# Reading the interface between a minibinder and a DUF5615 family PIN-like protein

The target is a DUF5615 family PIN-like protein from Cytophagales: MKLYLDENLSPRFRTCFDSNRFEVFTFQFMGWQGKKNGELLLLLQQEKFRGLITADQLMYSDEQLRRSGLHFFLVRSASDALPDRLSLMNRLNSFLLEHDEKLRQATASKSIVTDGIVSPDLPAGAHLVWIR

The starting design is an 83-residue minibinder: MKIDMTNMTEEQARERRRNLAKIIRNFEQSDDPELRAISDKAAIAELKEKWKAAKAAGEPLDKSEFYRLYDAFHKGYEAYLAQ

Here is the predicted structure of the unmutated complex.
């Protein structure tokens, strides 16, 4: 599955994902420095990406994501510490492996991976918010 | 990053070759000299010349040589990220 690691996440995080199942691309690979919002969604569609991993939800409405044909993975952490961010990436990898077949068959989805400190209404874990 | 070969069609194989070619060009044209230098590493440079020769002959690069190039390039990038 072809996934894009958004520029707001360290390119180092690409190594956290199972390379047998997932092809994780960075902004350096694509030459997409500063690409964001609707422009990024169009580029992802043109290059036949299946998913976007990002730390920033504010750029995309659920309606935009449902129309995008993409799997959206929001990573939310209350900590800037590298070990905590790596732990969240490893949790996302486990979530991807668990849902691999379901995600491959679906058109679009939204998931949130969090340590629970950022939002009291969303417990720590990986959450499938919706799948289409 | 490894390529999963068990489910790859001819079209998927062509797309992965196009993607790697785009990535290599993007790194060669980067403003970052360390990214540009990845393509100049001896193992990568050798396989790039073989790929150029295969294209000139109207043939795809040998499958095992493509995977060696793919792997060597991604390992060079991972080393760059780890510094």
């Amino acid at each position: 599955m072809k996934l894009y690691l958004d520029e707001n996440l360290s390119p180092r995080f690409r190594t956290c994902f199972d390379s047998n199942r997932f092809e994780v691309f960075t902004f350096q690979f694509m030459g997409w420095q500063g690409k964001k919002n609707g422009e990024l969604l169009l580029l992802l569609q043109q290059e036949k990406f299946r998913g976007l991993i990002t730390a920033d939800q504010l750029m995309y409405s659920d309606e935009q994501l449902r129309r995008s044909g993409l799997h959206f993975f929001l990573v939310r952490s209350a900590s800037d510490a590298l070990p905590d961010r790596l732990s969240l990436m490893n949790r996302l990898n486990s979530f991807l492996l668990e849902h691999d077949e379901k995600l491959r068959q679906a058109t679009a989805s939204k998931s949130i991976v969090t340590d629970g400190i950022v939002s009291p209404d969303l417990p720590a874990g990986a959450h499938l918010v919706w799948i289409r | 990053m490894k390529i999963d070969m068990t489910n790859m069609t001819e079209e998927q194989a062509r797309e992965r070759r196009r993607n790697l070619a785009k990535i290599i060009r993007n790194f060669e044209q980067s403003d970052d000299p360390e990214l540009r230098a990845i393509s100049d590493k001896a193992a990568i440079a050798e396989l790039k010349e073989k790929w150029k020769a295969a294209k000139a002959a109207g043939e795809p690069l040998d499958k095992s040589e493509f995977y060696r190039l793919y792997d060597a390039f991604h390992k060079g990038y991972e080393a760059y990220l780890a510094q």

The site combines a hydrophobic patch (target F25, F29 and M30) with the polar target residues T26 and Q28. Target P11, R12, R14 and T15 form one border, and the charged K2, E23 and E47 form another. The binder meets this surface mainly with helices 1 and 4.

Every structure and binding effect described here is a computed prediction rather than a measurement. Each design is built on and compared with the baseline, meaning the best design so far, and its substitutions carry forward only if it becomes the new baseline.

## Helices 1 and 4 around target Q28 and F29

The first design changes Y to M at position 80 in binder helix 4, where the tyrosine hydrogen-bonds to target Q28. It is predicted to bind more weakly, and no reliable pose emerges. Methionine has no hydroxyl to make that bond, which may matter in this starting context.

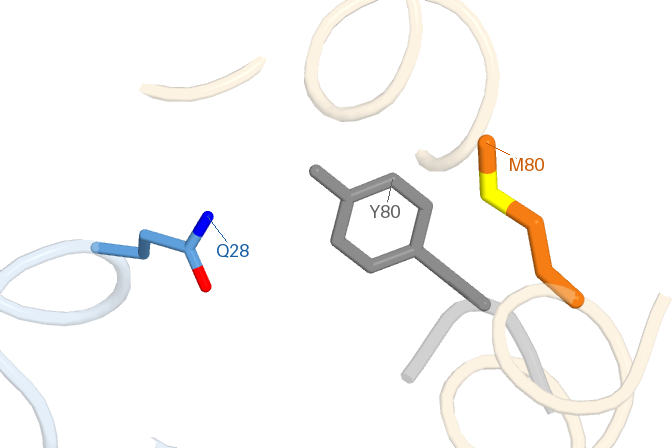
Y to M at position 80, overlaid on the baseline pose near target Q28, with the old side chain gray, the new one orange and target residues blue. In every panel, a dashed line is a polar contact in that particular model; the text counts only contacts that most of the models share.

Next comes N to Y at position 19 in helix 1, where the asparagine only grazes target K2 and E47. Predicted binding is essentially unchanged, so the baseline stays. The tyrosine does rest against target F25 and M30, but these new contacts bring no clear net gain.

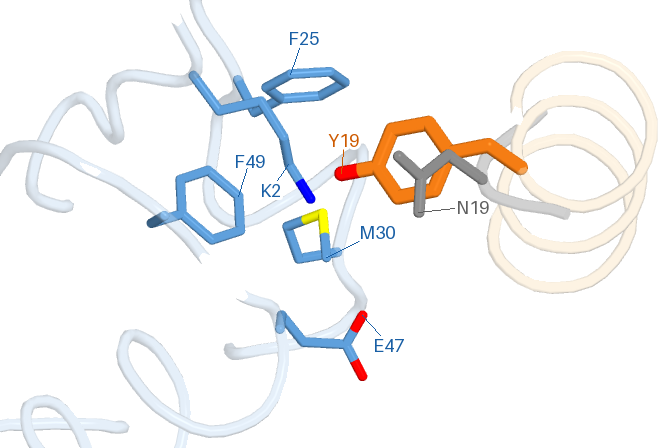
N to Y at position 19, with target K2, F25, M30 and E47.

Another design pairs F to S at position 27 with Y to R at position 80. Binder F27, in helix 1, lies against target Q28 and F29, while Y80 bonds to Q28. The pair is computed to be strongly unfavorable, and the binder cannot be placed with confidence. Removing both aromatic rings around target Q28 is a plausible cause, though their shares are unknown.

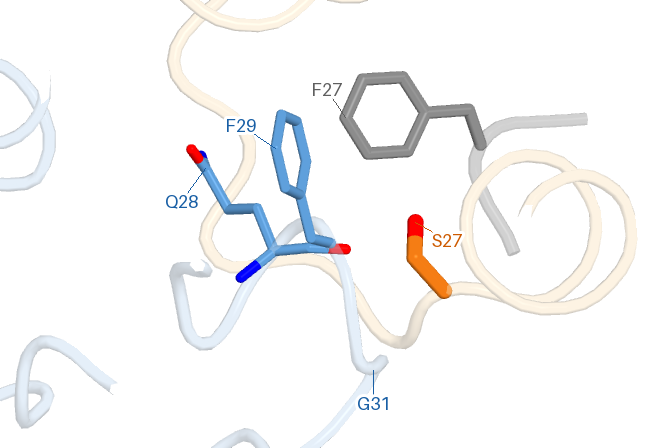
F to S at position 27, overlaid on the baseline pose near target Q28, F29 and G31.

Now take E to A at position 15, E to Q at position 78 and A to V at position 82. Binder E78 in helix 4 forms a salt bridge with target R14, while E15 and A82 merely brush target K2 and R12, respectively. This design comes out far behind in the prediction. Its pose is uncertain, and although it removes negative charge near basic target residues, no single substitution can be blamed.

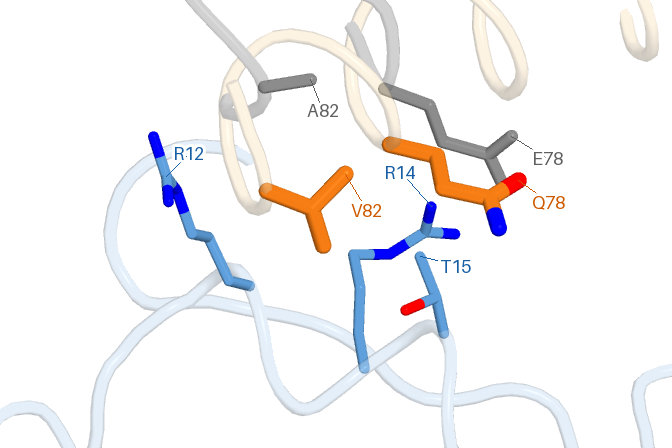
E to Q at position 78 and A to V at position 82, overlaid on the baseline pose near target R12, R14 and T15.

M to A at position 1 comes with N to E at position 26. Binder M1, in the N-terminal loop, touches target E23, and N26 in helix 1 hydrogen-bonds to the backbone of target F29 and M30. The combination is predicted to impair binding severely and gives no dependable pose. One likely factor is that glutamate, unlike asparagine, cannot donate a side-chain hydrogen bond to a backbone carbonyl.

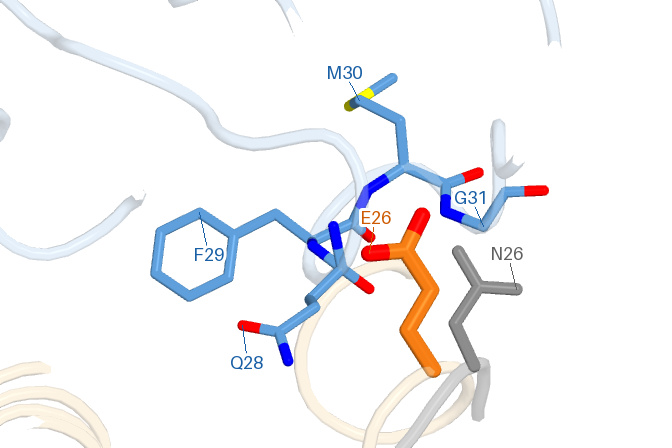
N to E at position 26, overlaid on the baseline pose near target F29, M30 and G31.

The next design makes F to L at position 27 and Q to N at position 29. Binder F27 covers target Q28 and F29, whereas binder Q29 has no lasting contact. The result is far inferior by the score. With no trustworthy pose, I can only suspect that leucine, hydrophobic as it is, fails to replace the flat ring.

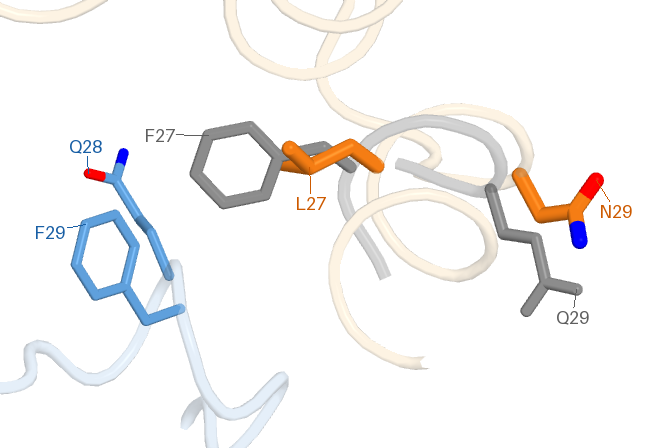
F to L at position 27 and Q to N at position 29, overlaid on the baseline pose near target Q28 and F29.

N to Y at position 19 returns, now with K to N at position 22. Binder N19 has only glancing contacts, but K22 in helix 1 forms a salt bridge with target E47. The design comes out about level in the prediction and is not kept. Y19 again meets target F25 and M30, N22 makes no steady contact, and binder R18 pairs with target E47, perhaps compensating for the lost lysine.

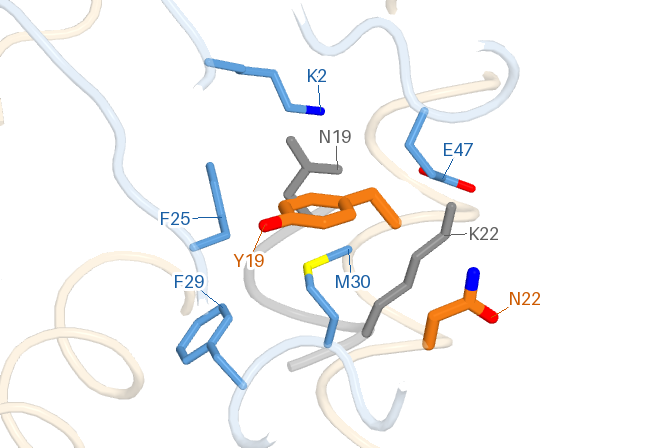
N to Y at position 19 and K to N at position 22, with target F25, M30 and E47.

## The chain ends and the aromatic center

This design combines E to N at position 11, L to M at position 81 and Q to H at position 83. Binder L81 in helix 4 sits against target P11 and R12, with a backbone hydrogen bond to R12. The terminal Q83 skims the same arginine, and E11 has no stable partner. Binding is predicted to be much weaker, with no settled pose. Losing the branched leucine's fit may be responsible, but that substitution is not isolated.

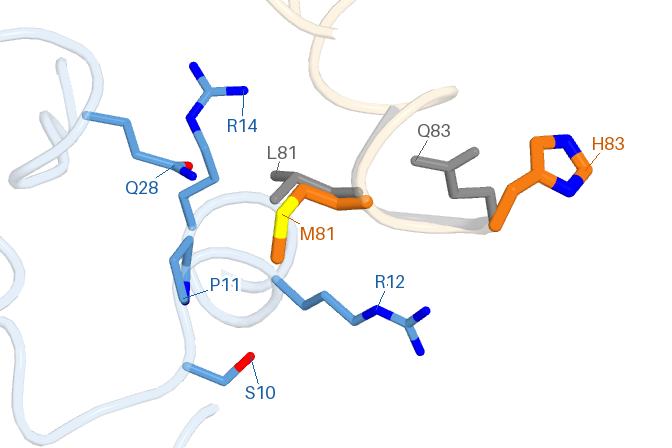
L to M at position 81 and Q to H at position 83, overlaid on the baseline pose near target P11, R12 and R14.

I to V at position 23 is paired with Y to L at position 77. Binder I23 in helix 1 touches target F29. Y77 in helix 4 nestles among target R14, T26, Q28 and F29, hydrogen-bonding to T26 and Q28. The pair is computed to be highly unfavorable, and its pose is unresolved. Position 77 is the likelier cause, since leucine offers neither the ring nor the hydroxyl.

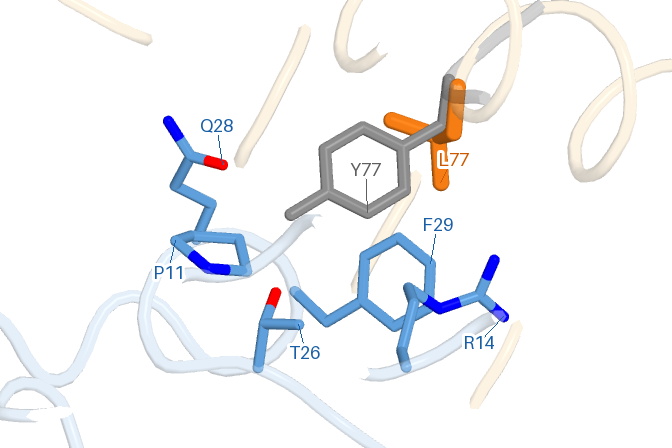
Y to L at position 77, overlaid on the baseline pose near target R14, T26, Q28 and F29.

Next are K to Q at position 2, E to W at position 11 and R to Q at position 16. Binder K2 lightly touches target S19 and N20, E11 has no regular contact, and R16 in helix 1 forms a salt bridge with target E23. The design comes out behind in the prediction. It yields no reliable pose, so contacts cannot show which substitution matters.

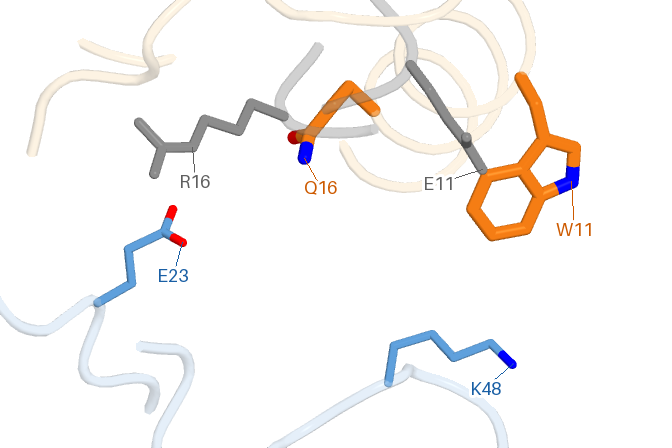
R to Q at position 16 and E to W at position 11, with target E23 and K48.

Another combination is R to Y at position 16, F to L at position 27 and Q to E at position 83. The old residues respectively pair with target E23, cover target Q28 and F29, and graze target R12. It is predicted to bind far more weakly and cannot be placed reliably. Both designs containing L27 fare similarly, which casts suspicion on the leucine without proving the case.

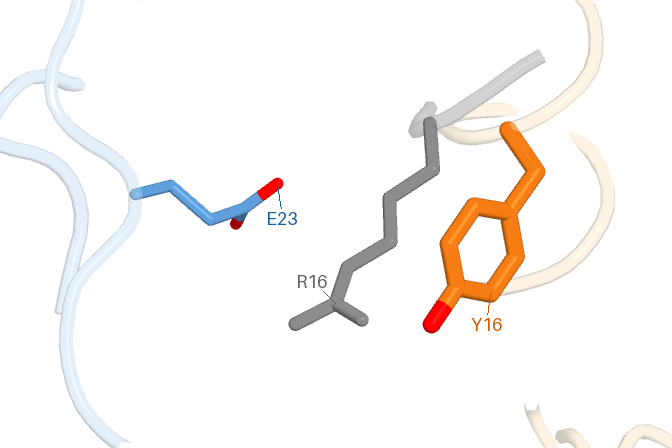
R to Y at position 16, overlaid on the baseline pose near target E23.

F to Y at position 27, made alone, adds just a hydroxyl to the ring lying against target Q28 and F29. This is predicted to impair binding greatly. No convincing pose shows why, but the spot may lack room or a bonding partner for the hydroxyl. Together with the serine and leucine designs, this suggests a close fit around phenylalanine.

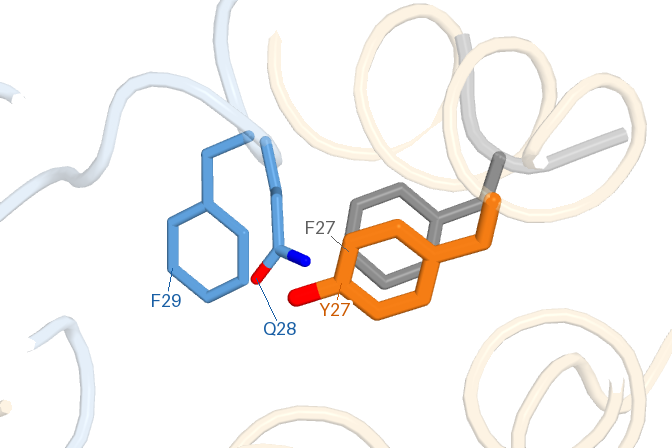
F to Y at position 27, overlaid on the baseline pose near target Q28 and F29.

M to L at position 1 and L to Y at position 81 alter opposite ends of the binder, where M1 touches target E23 and L81 meets target P11 and R12. By the score, this design is far inferior. Its placement is uncertain, but if position 81 needs leucine's compact shape, that would fit both the bulky tyrosine here and the flexible methionine earlier.

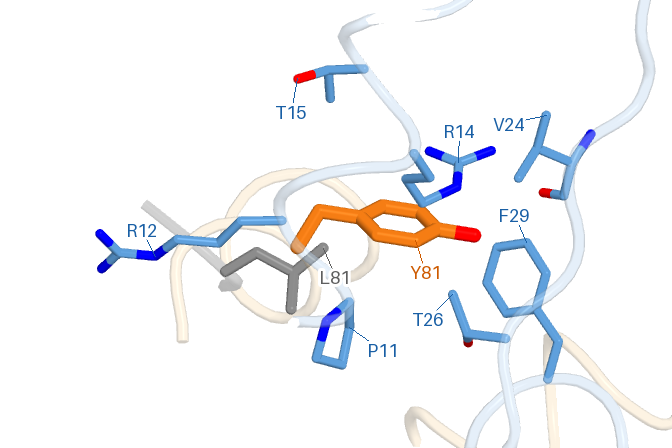
L to Y at position 81, overlaid on the baseline pose near target P11, R12 and R14.

## Facing target F25, M30 and R14

Now consider N to M at position 19, E to D at position 78 and Y to M at position 80. Binder N19 skims target K2 and E47, E78 pairs with target R14, and Y80 bonds to target Q28. This design is predicted to bind much more tightly, and all three substitutions enter the baseline.

M19 settles against target F25 and M30. D78 keeps the R14 salt bridge and also touches target T15, while M80 hardly reaches Q28. Elsewhere, binder R18 pairs with target E47 and binder H74 meets target F25. Flexible methionine may suit the hydrophobic patch better than polar asparagine or rigid tyrosine. Since M80 alone is computed to be unfavorable, the gain probably involves M19, D78 or the combination.

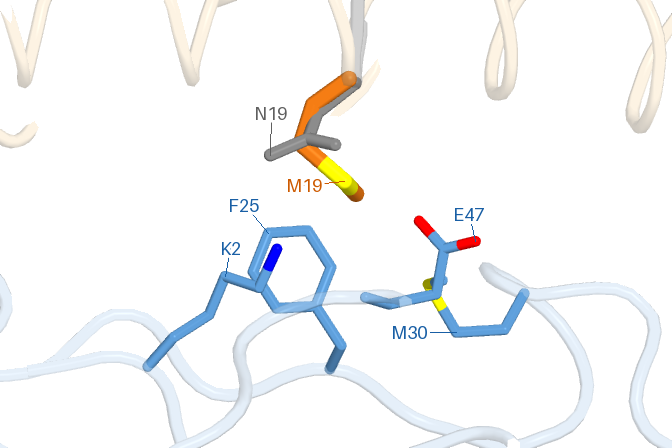
N to M at position 19, with target K2, F25, M30 and E47.

On that baseline come D to Q at position 78 and M to Y at position 80, replacing the aspartate that engages target R14 and T15 and the methionine that grazes target Q28. Predicted binding hardly moves, so D78 and M80 stay. Q78 hydrogen-bonds to R14, and Y80 regains its Q28 bond. Among other shifts, binder R18 loses its bridge to target E47 and L81 its backbone bond to target R12. A charge at position 78 seems dispensable here, though the restored tyrosine could mask a cost.

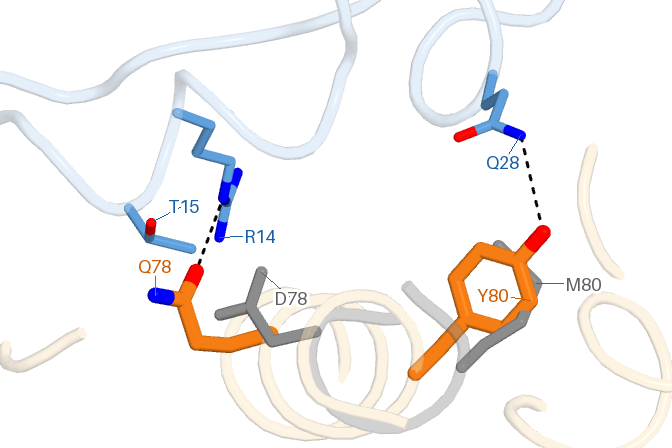
D to Q at position 78 and M to Y at position 80, with target R14, T15 and Q28.

N to Q at position 26 lengthens a side chain that, in this baseline, hydrogen-bonds to the backbone of target Q28 and F29. The design comes out far behind in the prediction, without a credible pose. Because the amide is retained, reach is the likely problem. Backbone partners have little freedom to adjust, and glutamine, like the earlier glutamate, is one carbon longer than asparagine.

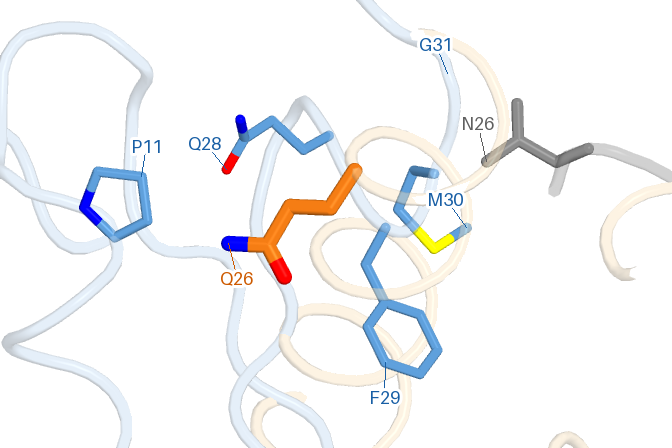
N to Q at position 26, overlaid on the baseline pose near target Q28, F29 and M30.

## Around target K2, E23 and F25

I to L at position 3 changes a binder loop residue with no persistent target contact. The substitution is computed to be favorable and joins the baseline. L3 now rests against target E23, while binder E15 gains contact with target K48 and binder R16 with target K2. Moving the side chain's branch point may let the loop and helix 1 sit more comfortably along this border.

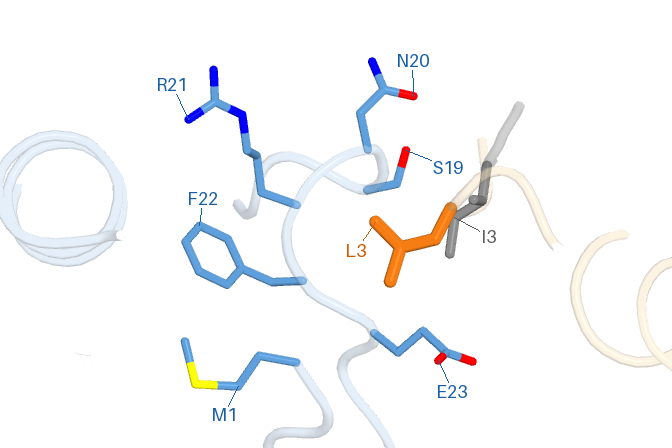
I to L at position 3, with target S19, N20 and E23.

R to E at position 18 comes with H to L at position 74. Binder R18 has no steady contact in this baseline, whereas H74 in helix 4 hydrogen-bonds to target R14 and lies against target F25 and F29. The pair is predicted to bind much more weakly and is dropped. L74 retains only the F29 contact, and E18 finds no partner. Despite some gains elsewhere, binder E15, R16 and M19 all lose interactions with target K2. Either the missing histidine or the charge reversal could be responsible.

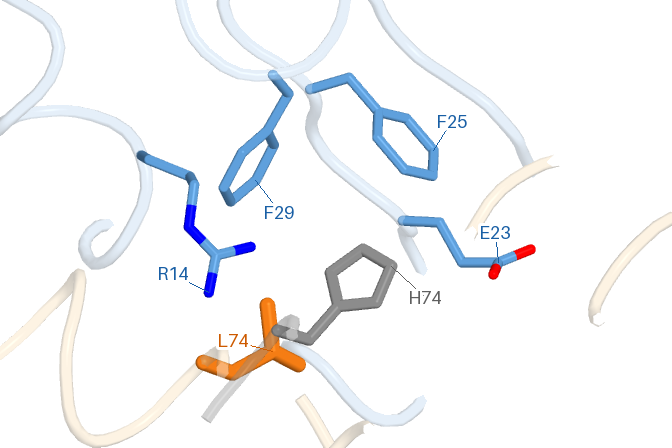
H to L at position 74, with target R14, F25 and F29.

R to D at position 16 and I to G at position 23 both fall in helix 1. Binder R16 touches target K2 and forms a salt bridge with target E23, while I23 leans on target F29. The pair is predicted to improve binding and is carried forward.

The local contacts do not explain this: D16 sits near the like-charged target E23, and G23 scarcely reaches F29. Binder K22 gains packing against target M30, and N26 trades its bond to the target Q28 backbone for one to M30. The helix may therefore have reseated, but neither substitution can be credited alone.

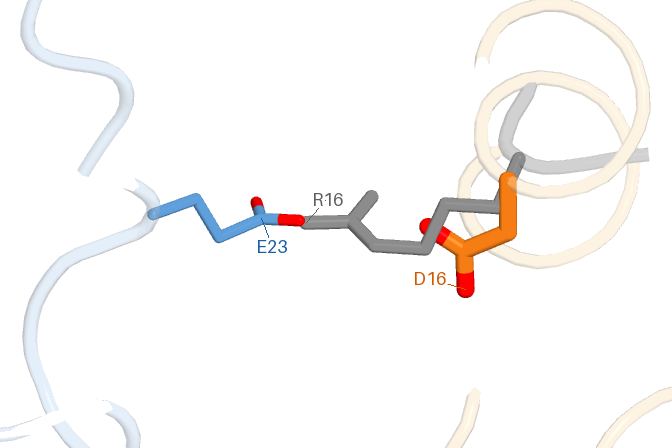
R to D at position 16 near target E23, with the old binder overlaid on the new pose.

## The interface as a whole

That design is the best overall and is predicted to bind far more tightly than the start: MKLDMTNMTEEQAREDRRMLAKGIRNFEQSDDPELRAISDKAAIAELKEKWKAAKAAGEPLDKSEFYRLYDAFHKGYDAMLAQ

It carries I to L at position 3, R to D at position 16, N to M at position 19, I to G at position 23, E to D at position 78 and Y to M at position 80.

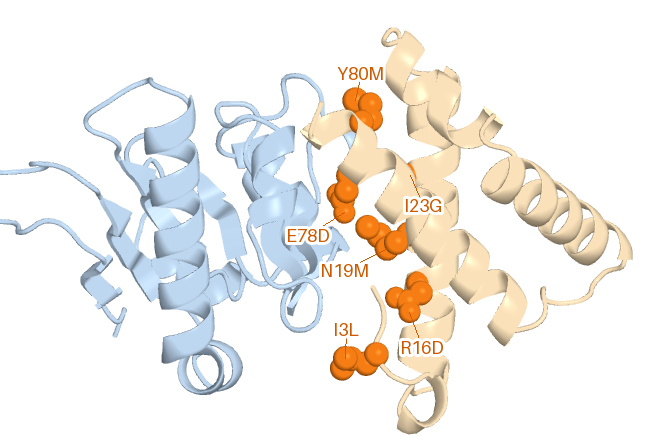
The final complex, with the target pale blue, the binder pale orange and side chains that differ from the start as orange spheres.

The predictions favor a closely fitted center around target Q28, F29 and M30. The firmest evidence is for a short amide, asparagine, at binder position 26 to bond with the target backbone, and for phenylalanine at 27. Even conservative replacements there are computed to be very costly. Combined substitutions also support keeping binder Y77 for its ring and its bonds to target T26 and Q28, H74 against target R14 and F29, and compact L81 against target P11 and R12.

Around that center, the predictions favor leucine at binder position 3 and, as part of a combination, methionine at 19 over target F25 and M30 with aspartate at 78 beside target R14. Salt bridges look more negotiable, since those from binder positions 16, 22 and 78 each disappear in some design without a net predicted loss. The changes to avoid are lengthening residue 26, altering the ring at 27 and, less certainly, replacing the rings at 74 and 77 with leucine or enlarging residue 81.